The target is a heavy metal-binding domain-containing protein from Tessaracoccus, and the sequence used here may be just one of its domains.

Target sequence: MTVPHPGPPAGPGPLPRPRPRPISPQPQRDIEPRRPSFVSYPVTVATTEFIPGREVVAVIGMVMGVATRPGDLAHNPEMAFIATAARQDAVGAMVLQAREAGADAVVGVRFDSGKLSEAVTELMAYGTAVRLRPL

The site spans neighboring strands, a loop and the start of a helix, mixing nonpolar patches with polar and acidic side chains. The starting design, an 83-residue minibinder, meets it mainly with its third and fourth helices.

Starting design: SEDEELSEEELDKYLSSESAEKVLAISEKRAEYYGPQSPSFRVYKMAKDMINYGKNRGSITKRTVKQLRKILKYLKEELEAQQ

A model of the two together, with the target as the first chain:
């Protein structure tokens, strides 16, 4: 899990996911760490406008996070991990804004990107920070 | 070819060159000063992730070093534009 995030999720999810283990203190010199298949954030993050079993009771506002990646990854599979890392970094930054604002979740999450140069692409994650209550 | 792998030592030799070392050192200081939300930090972090990949694996392709050179050139130009 390469996404910077401040800590464990704020509340219990309905279905906890097992995490890969084990963590070895030995040097890891052969393979880069495998990207996690699922990343848990301390604030619920969803691409939908709502979360089943929960009701939106306030819209706090739009939140966003930005990261960068190399401009051409299509022809460099060696650096494919950076595309995932950049998305995770952008979501992590967005989640930090949401946490600071007191949000329970970010809904409607989308990504947008743009070239800063031939060498660098900017990636943005954005969504709506909301407060929820159980139905 | 660009798929040829360079060793960690060859990567370190490139990174110890005067121009690469200077750009990375200045970018690191700016990243520390302006913080994790700054454009300087984002591009610097990306470059560090590429470098750390090569160091952790013990090798990196010429293709990736070429991309890294272009990214360091971008950082250099950003530093000059922020004068």
């Amino acid at each position: 899990m390469t996404v910077p995030h401040p800590g464990p999720p704020a509340g219990p999810g309905p279905l906890p996911r097992p995490r890969p283990r084990p963590i070895s203190p030995q040097p890891q010199r052969d393979i880069e760490p495998r990207r996690p298949s699922f990343v848990s954030y301390p604030v619920t993050v969803a691409t939908t406008e709502f979360i089943p079993g929960r009701e939106v009771v306030a819209v706090i506002g739009m939140v966003m996070g930005v990261a960068t990646r190399p401009g051409d990854l299509a022809h460099n599979p060696e650096m494919a991990f950076i595309a995932t890392a950049a998305r995770q970094d952008a979501v992590g930054a967005m989640v930090l804004q949401a946490r600071e604002a007191g949000a329970d979740a970010v809904v409607g999450v989308r990504f947008d990107s743009g070239k800063l140069s031939e060498a660098v692409t900017e990636l943005m994650a954005y969504g709506t920070a909301v407060r929820l209550r159980p139905l | 070819s660009e798929d040829e792998e360079l060793s960690e030592e060859e990567l370190d030799k490139y990174l110890s060159s005067e121009s690469a070392e200077k750009v990375l050192a200045i970018s690191e200081k700016r990243a520390e000063y302006y913080g994790p939300q700054s454009p300087s930090f984002r591009v610097y972090k990306m470059a560090k992730d590429m470098i750390n990949y090569g160091k952790n694996r013990g090798s990196i392709t010429k293709r990736t070093v070429k991309q890294l050179r272009k990214i360091l050139k971008y950082l250099k130009e950003e530093l000059e534009a922020q004068q």

Nothing here has been assayed: every structure and every effect on binding is a model's prediction. Each mutant is made from the best design so far, called the template. Mutations always refer to the binder.

## Mutant 1

Y53F, Q67F and K73E come first. Binder Tyr53 lies against target Glu32, Glu78, Met79 and Phe81, hydrogen bonding to Glu78. Binder Gln67 hydrogen bonds to the target's Asn76 and Asp72 backbone, while Lys73 has no lasting partner.

Predicted binding is greatly weakened relative to the template, and the model cannot place the mutant reliably. Phenylalanine cannot replace glutamine's hydrogen bonds, which may explain the loss.

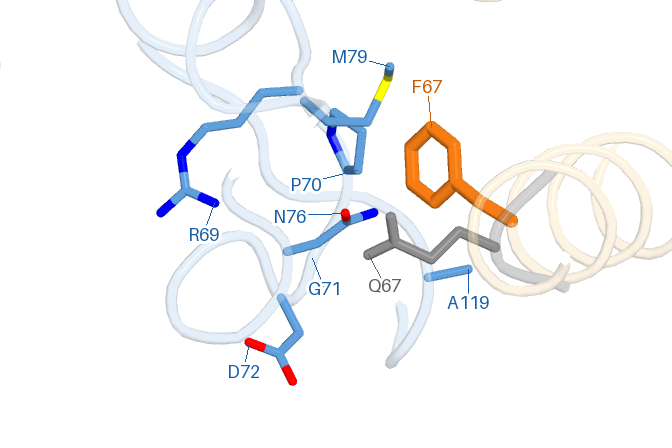
Q67F overlaid on the template near target Asp72 and Asn76, with the old side chain gray, the new one orange and target residues blue. Throughout, dashed lines are the polar contacts of just the one model drawn; the text follows the consensus of the predictions, so the two can differ.

## Mutant 2

This mutant combines R42L, K45R, M46N and Q67H. Binder Arg42 lies along target Val66 to Thr68, Lys45 forms a salt bridge with target Asp89, and Met46 covers target Thr68, Arg69, Pro70 and Val120. Binder Gln67 bonds to the target's loop.

Affinity probably sinks far below the template's. The binder docks differently, with Leu42 on target Thr68 to Pro70 and Arg45 unpartnered. Its Asn46 bonds to target Asp72 and Asn76, and His67 to target Asp72 and His75. Losing methionine's long nonpolar chain may unseat the helix.

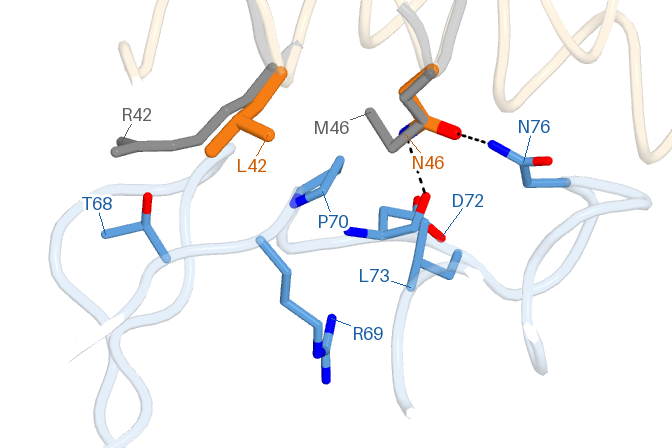
M46N and R42L near target Thr68, Pro70 and Asn76, with the template overlaid on the mutant.

## Mutant 3

Next are R42V, N56E, R57D and T64H. Binder Arg42 holds the target's strand, and Thr64 hydrogen bonds to target Asn76 and Glu78. Binder Arg57 grazes target Arg29, Asp30 and Glu78, while Asn56 is free.

The predicted outcome against the template is a large loss, with no dependable docking. Histidine may not fit threonine's niche, and the added acids may repel target Glu78.

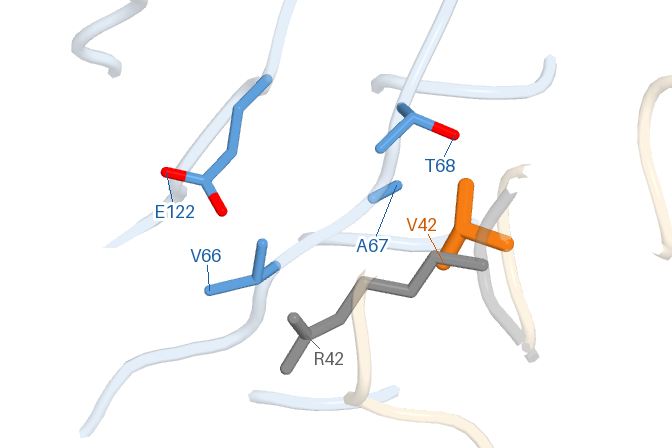
R42V overlaid on the template beside target Val66, Thr68 and Glu122.

## Mutant 4

Here the mutations are R42K, Y53M, R63P and K70L. Binder Arg42 and Tyr53 sit on the target's strand and Phe81 patch, respectively. Binder Arg63 bonds to the target's His75 backbone, and Lys70 brushes target Ala119.

Binding is predicted to be much weaker than the template's, and the complex is uncertain. Plausible costs include losing the ring at binder position 53 and putting proline into the fourth helix.

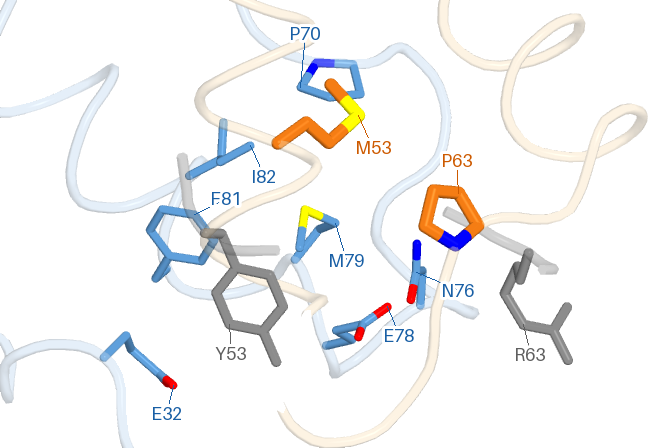
Y53M and R63P overlaid on the template near target Asn76, Glu78 and Phe81.

## Mutant 5

This mutant carries P39I, Y53F and Y74F. Binder Pro39 makes no regular contact, Tyr53 bonds to target Glu78 while resting on Met79 and Phe81, and Tyr74 lies on target Leu116, Ser117 and Val120.

Affinity probably rises above the template's, and this becomes the new template. Binder Phe53 gives up the hydrogen bond and the touch on target Glu32 but keeps its other packing. Binder Phe74 retains tyrosine's partners, and Ile39 just reaches target Leu116. These largely nonpolar patches may prefer rings without hydroxyls, though no mutation can be credited alone. Evidently Y53F need not be harmful, despite mutant 1.

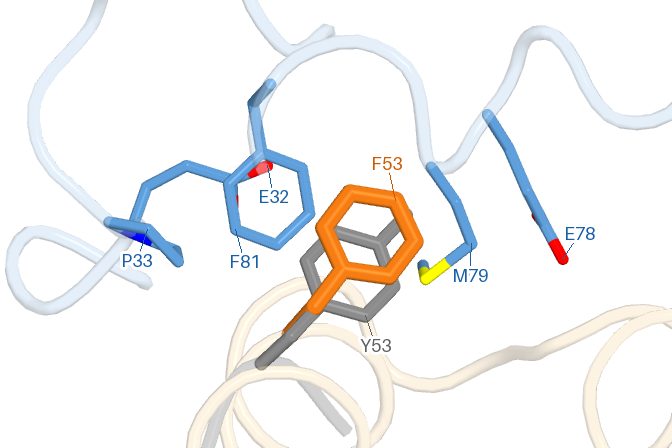
Y53F beside target Glu78, Met79 and Phe81.

## Mutant 6

V43K, K45R, F53D and R63A follow. Binder Val43 touches target Val120, Lys45 pairs with target Asp89, Phe53 covers target Glu78, Met79 and Phe81, and Arg63 meets target His75 and Asn76.

Against the template, the computed result is a heavy loss, and no credible complex emerges. Charges on formerly nonpolar contacts are likely culprits, especially an aspartate facing target Glu78.

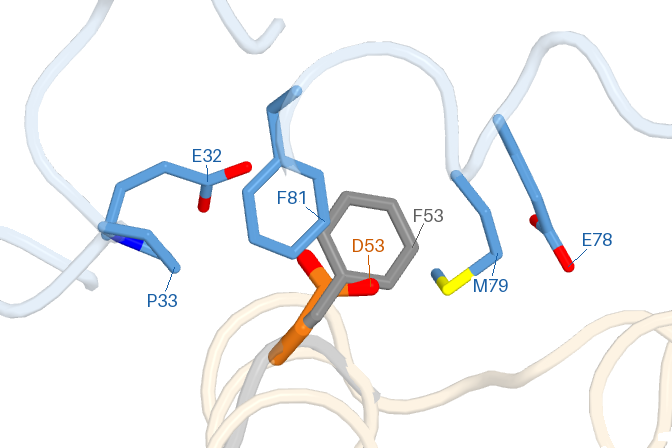
F53D overlaid on the template near target Glu78, Met79 and Phe81.

## Mutant 7

This one makes F53L, K55M and N56I. Binder Phe53 sits on the target's Phe81 patch, Lys55 has no partner, and Asn56 skims target Gln26 and Arg29.

Predicted binding is weakened relative to the template. The binder sits elsewhere, and none of the new side chains keeps a contact. Leucine is nonpolar but may lack the broad, flat face this patch suits.

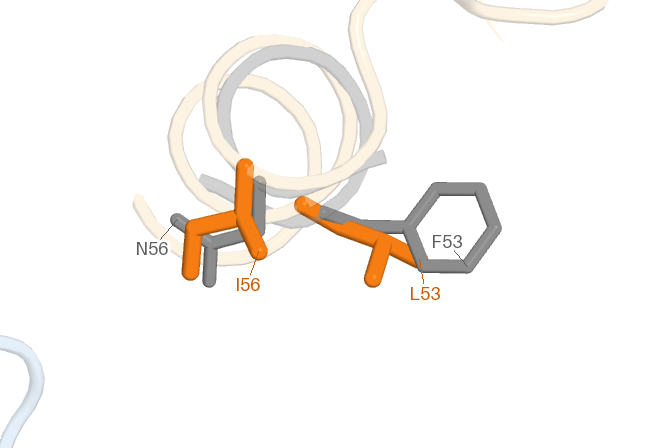
F53L and N56I, with the template overlaid on the mutant and no target residue near enough to draw.

## Mutant 8

The mutations are I39R, R42E, M50Q and I60K. Binder Arg42 now also forms a salt bridge with target Glu122, and Met50 nestles against target Pro70, Met79 and Ile82. Binder Ile39 and Ile60 lightly touch target Leu116 and Glu78, respectively.

Affinity probably falls well below the template's, with no trustworthy placement. Binder Glu42 would face another acid, and Gln50 would bring a polar amide into a greasy patch.

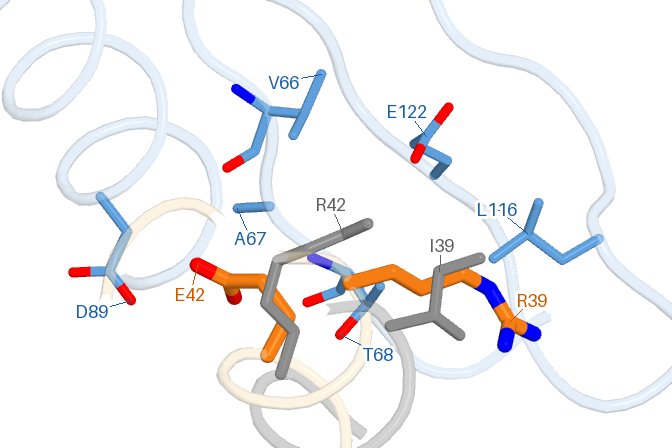
R42E and I39R overlaid on the template near target Thr68, Leu116 and Glu122.

## Mutant 9

K45N, M50Y and T64L alter three contacts: binder Lys45 with target Asp89, Met50 with target Pro70, Met79 and Ile82, and Thr64 with target Asn76, Glu78 and Met79.

The predicted outcome is a wash, so the template stays. The binder adopts another orientation, with Tyr50 hydrogen bonding to target Asn76 and both Asn45 and Leu64 out of contact. These contacts do not explain why it holds level.

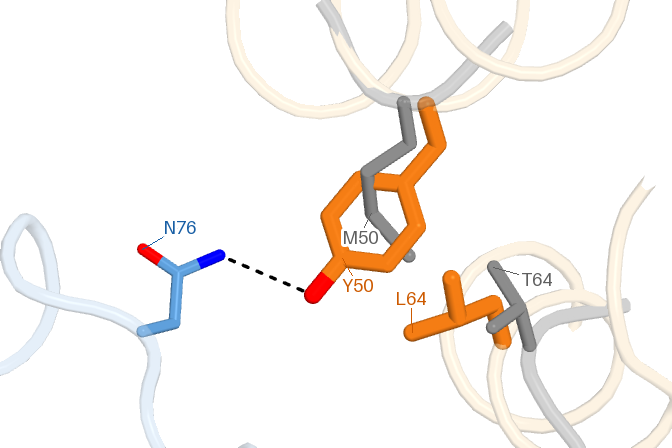
M50Y and T64L near target Asn76, with the template overlaid on the mutant.

## Mutant 10

This mutant has N56E, I60M, T64A and F74N. Binder Asn56 and Ile60 are marginal contacts, Thr64 bonds to target Asn76 and Glu78, and Phe74 covers target Leu116, Ser117 and Val120.

Modelled binding is sharply weakened relative to the template, and the docking is unresolved. Alanine removes threonine's hydroxyl and asparagine removes a large nonpolar surface, so the fourth helix may lose its hold at both ends.

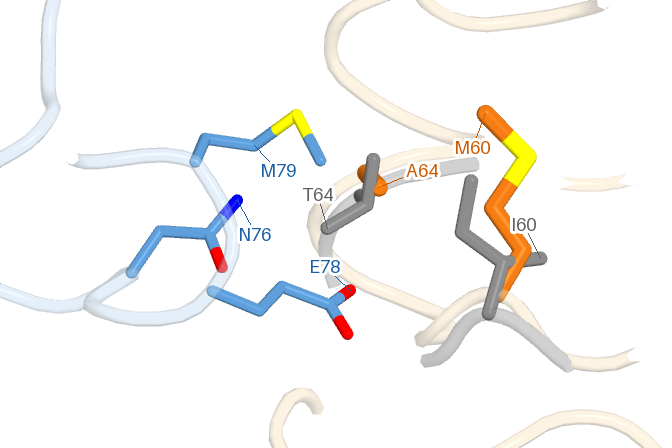
T64A and I60M overlaid on the template near target Asn76, Glu78 and Met79.

## Mutant 11

Next come R42F, K45Y and I60L. Binder Arg42 contacts target Val66, Thr68 and Glu122, Lys45 pairs with target Asp89, and Ile60 grazes target Glu78.

Affinity probably drops far below the template's. The binder reorients, putting Phe42 against target Pro33, Glu78, Phe81 and Ile82, while its Tyr45 and Leu60 find no partner. The new ring may compete for the patch that binder Phe53 normally occupies.

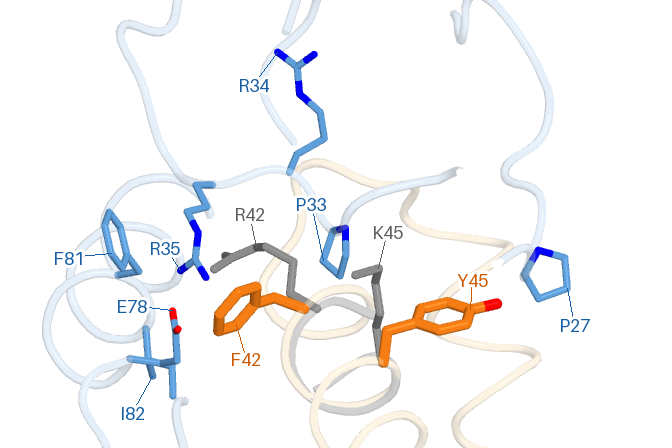
R42F and K45Y with the template overlaid on the mutant, showing target Pro33, Phe81 and Ile82.

## Mutant 12

Here M46D, F53A, R57W and T61N are combined. Binder Met46 covers the target's Pro70 region and Phe53 its Phe81 patch. Binder Arg57 forms a salt bridge with target Glu78, which Thr61 also holds through hydrogen bonds.

Compared with the template, the prediction is a major loss, without a reliable complex. The mutations probably strip central packing and disturb the grip on target Glu78 together.

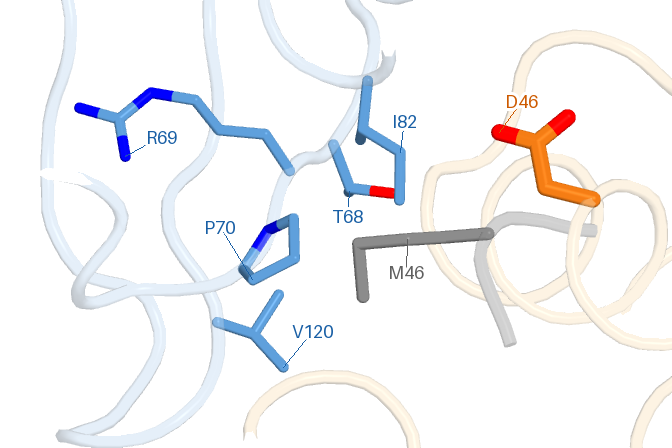
M46D overlaid on the template near target Thr68, Pro70 and Val120.

## Mutant 13

This mutant introduces E8Q, V43F and M46K. Binder Glu8 is off the interface, while Val43 and Met46 both touch target Val120, with Met46 extending across target Thr68 to Pro70.

Predicted binding is far weaker than the template's. In a different docking, binder Phe43 lands on target Pro70 and Ile82, while Lys46 and Gln8 engage nothing. Lysine is long like methionine, but its charge probably resists burial near target Arg69.

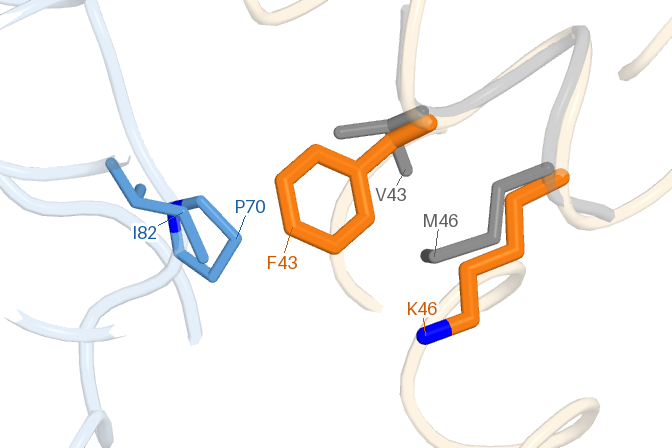
M46K and V43F near target Pro70 and Ile82, with the template overlaid on the mutant.

## Mutant 14

The set here is I60H, K70S and F74A. Binder Ile60 and Lys70 only brush target Glu78 and Ala119, respectively, whereas Phe74 rests on target Leu116, Ser117 and Val120.

Affinity probably sinks well beneath the template's, and the model finds no convincing fit. Losing the ring is the likeliest cause, consistent with mutant 10.

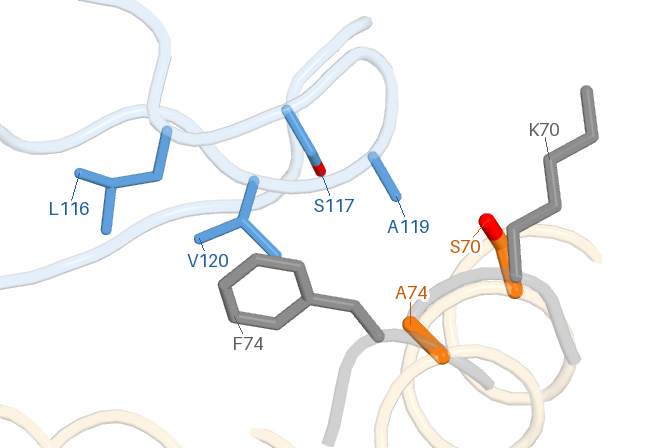
F74A and K70S overlaid on the template near target Leu116, Ala119 and Val120.

## Mutant 15

K45A, D49Y, F53Y and R57L all fall on the third helix. Binder Lys45 and Arg57 pair with target Asp89 and Glu78, respectively. Binder Asp49 grazes target Phe81, which Phe53 covers.

The computed outcome against the template is a steep loss, with the placement in doubt. The starting design accommodates tyrosine at binder position 53, so the lost salt bridges or crowding by Tyr49 seem likelier causes.

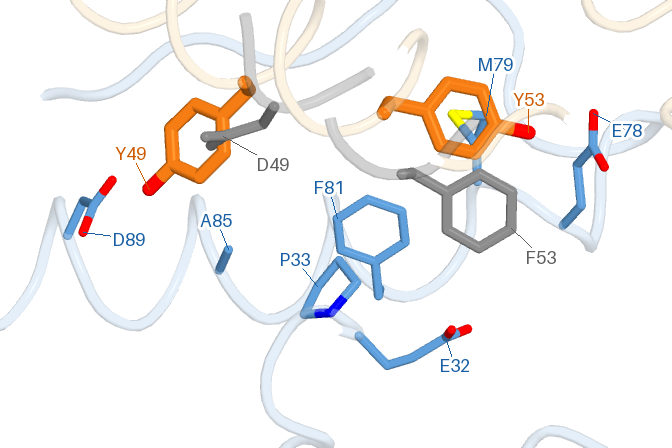
F53Y and D49Y overlaid on the template near target Glu78, Phe81 and Asp89.

## Mutant 16

This mutant brings R42F, M46I, N56F and R57Y. Binder Arg42 and Met46 meet around target Thr68, Asn56 skims target Gln26 and Arg29, and Arg57 pairs with target Glu78.

Binding is predicted to weaken greatly relative to the template, and no clear docking appears. Branched isoleucine may lack methionine's reach, and the new rings cannot replace the arginines' salt bridges.

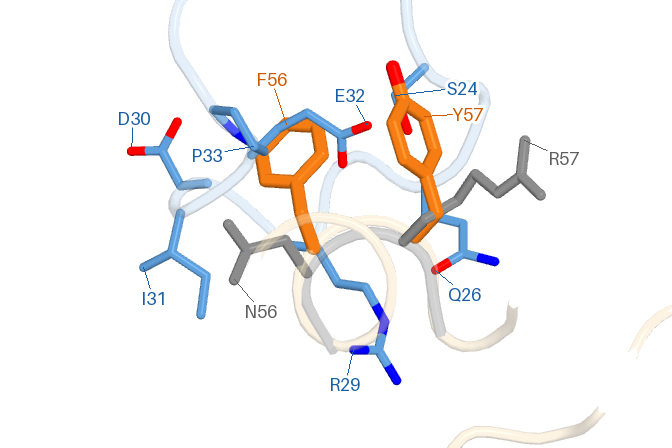
N56F and R57Y overlaid on the template near target Gln26, Arg29 and Ile31.

## Mutant 17

The mutations are I26E, S27A, R42L and K73E. Of the old binder residues, only Arg42 has steady contacts: packing on target Val66 and Thr68, a backbone hydrogen bond to Thr68 and a salt bridge with Glu122.

Affinity probably climbs above the template's, making this the new template. The binder shifts, and its Leu42 lies along target Val66, Ala67 and Thr68, keeping the backbone bond without the salt bridge. Binder Gln37 now packs against target Val66 and bonds to its backbone, and Ile39 settles onto target Leu116.

Leucine may suit this strand's small side chains, although the other mutations, still out of contact, could contribute through the fold. R42L also appears in mutant 2, so any benefit seems to depend on its neighbors.

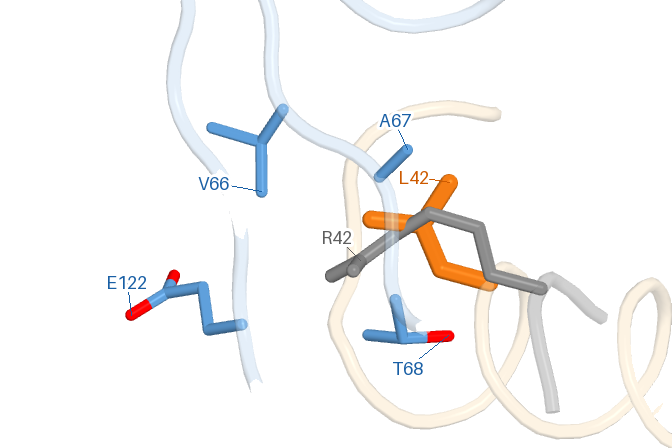
R42L beside target Val66, Ala67, Thr68 and Glu122.

## Mutant 18

F53W, R63K and I71L each keep their residue's general chemistry. Binder Phe53 touches target Pro33, Glu78, Met79 and Phe81. Binder Arg63 bonds to the target's His75 backbone and leans on Asn76, and Ile71 contacts target Pro70 and Ala119.

With the template as the comparison, the predicted outcome is a large loss. The binder slides: Trp53 loses target Pro33, Lys63 loses the hydrogen bond, and both Leu71 and Met50 leave target Pro70. Binder Met46 trades target Val120 for Ile82, while Val43 picks up Val120. Shape seems to matter here as much as chemical class.

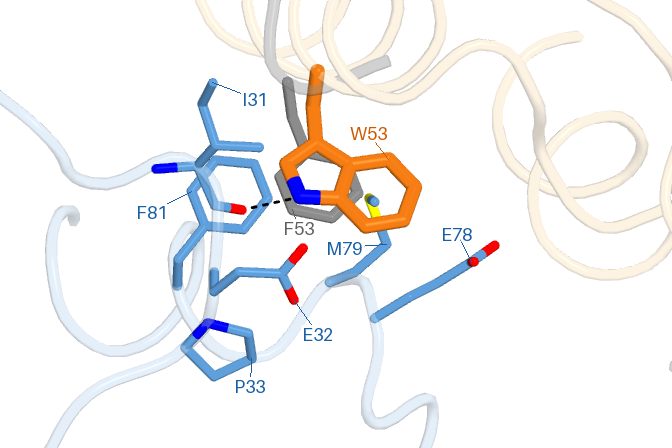
F53W beside target Pro33, Glu78, Met79 and Phe81.

## What this target wants

The best design is mutant 17, carrying I26E, S27A, P39I, R42L, Y53F, K73E and Y74F. It is predicted to bind far better than the starting design, with a confidently modelled interface.

Final design: SEDEELSEEELDKYLSSESAEKVLAEAEKRAEYYGPQSISFLVYKMAKDMINFGKNRGSITKRTVKQLRKILEFLKEELEAQQ

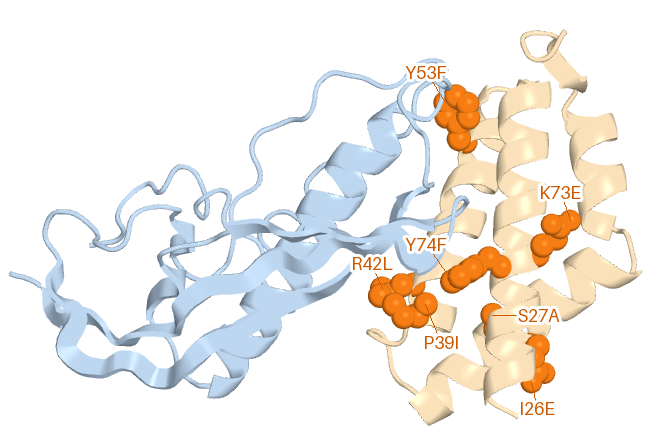
The final complex, with the target pale blue, the binder pale orange and the side chains changed from the start as orange spheres.

Because mutations always come in groups, preferences at single positions are inferences. The predictions favor a nonpolar stripe along the binder's third helix: Ile39 on target Leu116, Leu42 and Val43 on the strand around target Thr68, flexible Met46 and Met50 around target Pro70, and Phe53 on target Met79 and Phe81. On the binder's fourth helix, they favor Ile71 against target Pro70 and Phe74 over target Leu116 and Val120.

Alongside this packing, the favored design offers hydrogen bond donors to the target's loop. Binder Arg57, Thr61 and Thr64 hold target Glu78, while binder Arg63 and Gln67 engage target Asp72, His75 and Asn76. At the edges, binder Gln37 bonds to the target's Val66 backbone and binder Asp49 pairs with target Arg29.

The predictions argue against charges within the nonpolar stripe, acids facing target Glu78, replacing binder Met46, or losing the rings at binder positions 53 and 74. Extra bulk is no safer: phenylalanine at binder position 42 or 43 and tryptophan at 53 appear only in mutants predicted to bind much more weakly.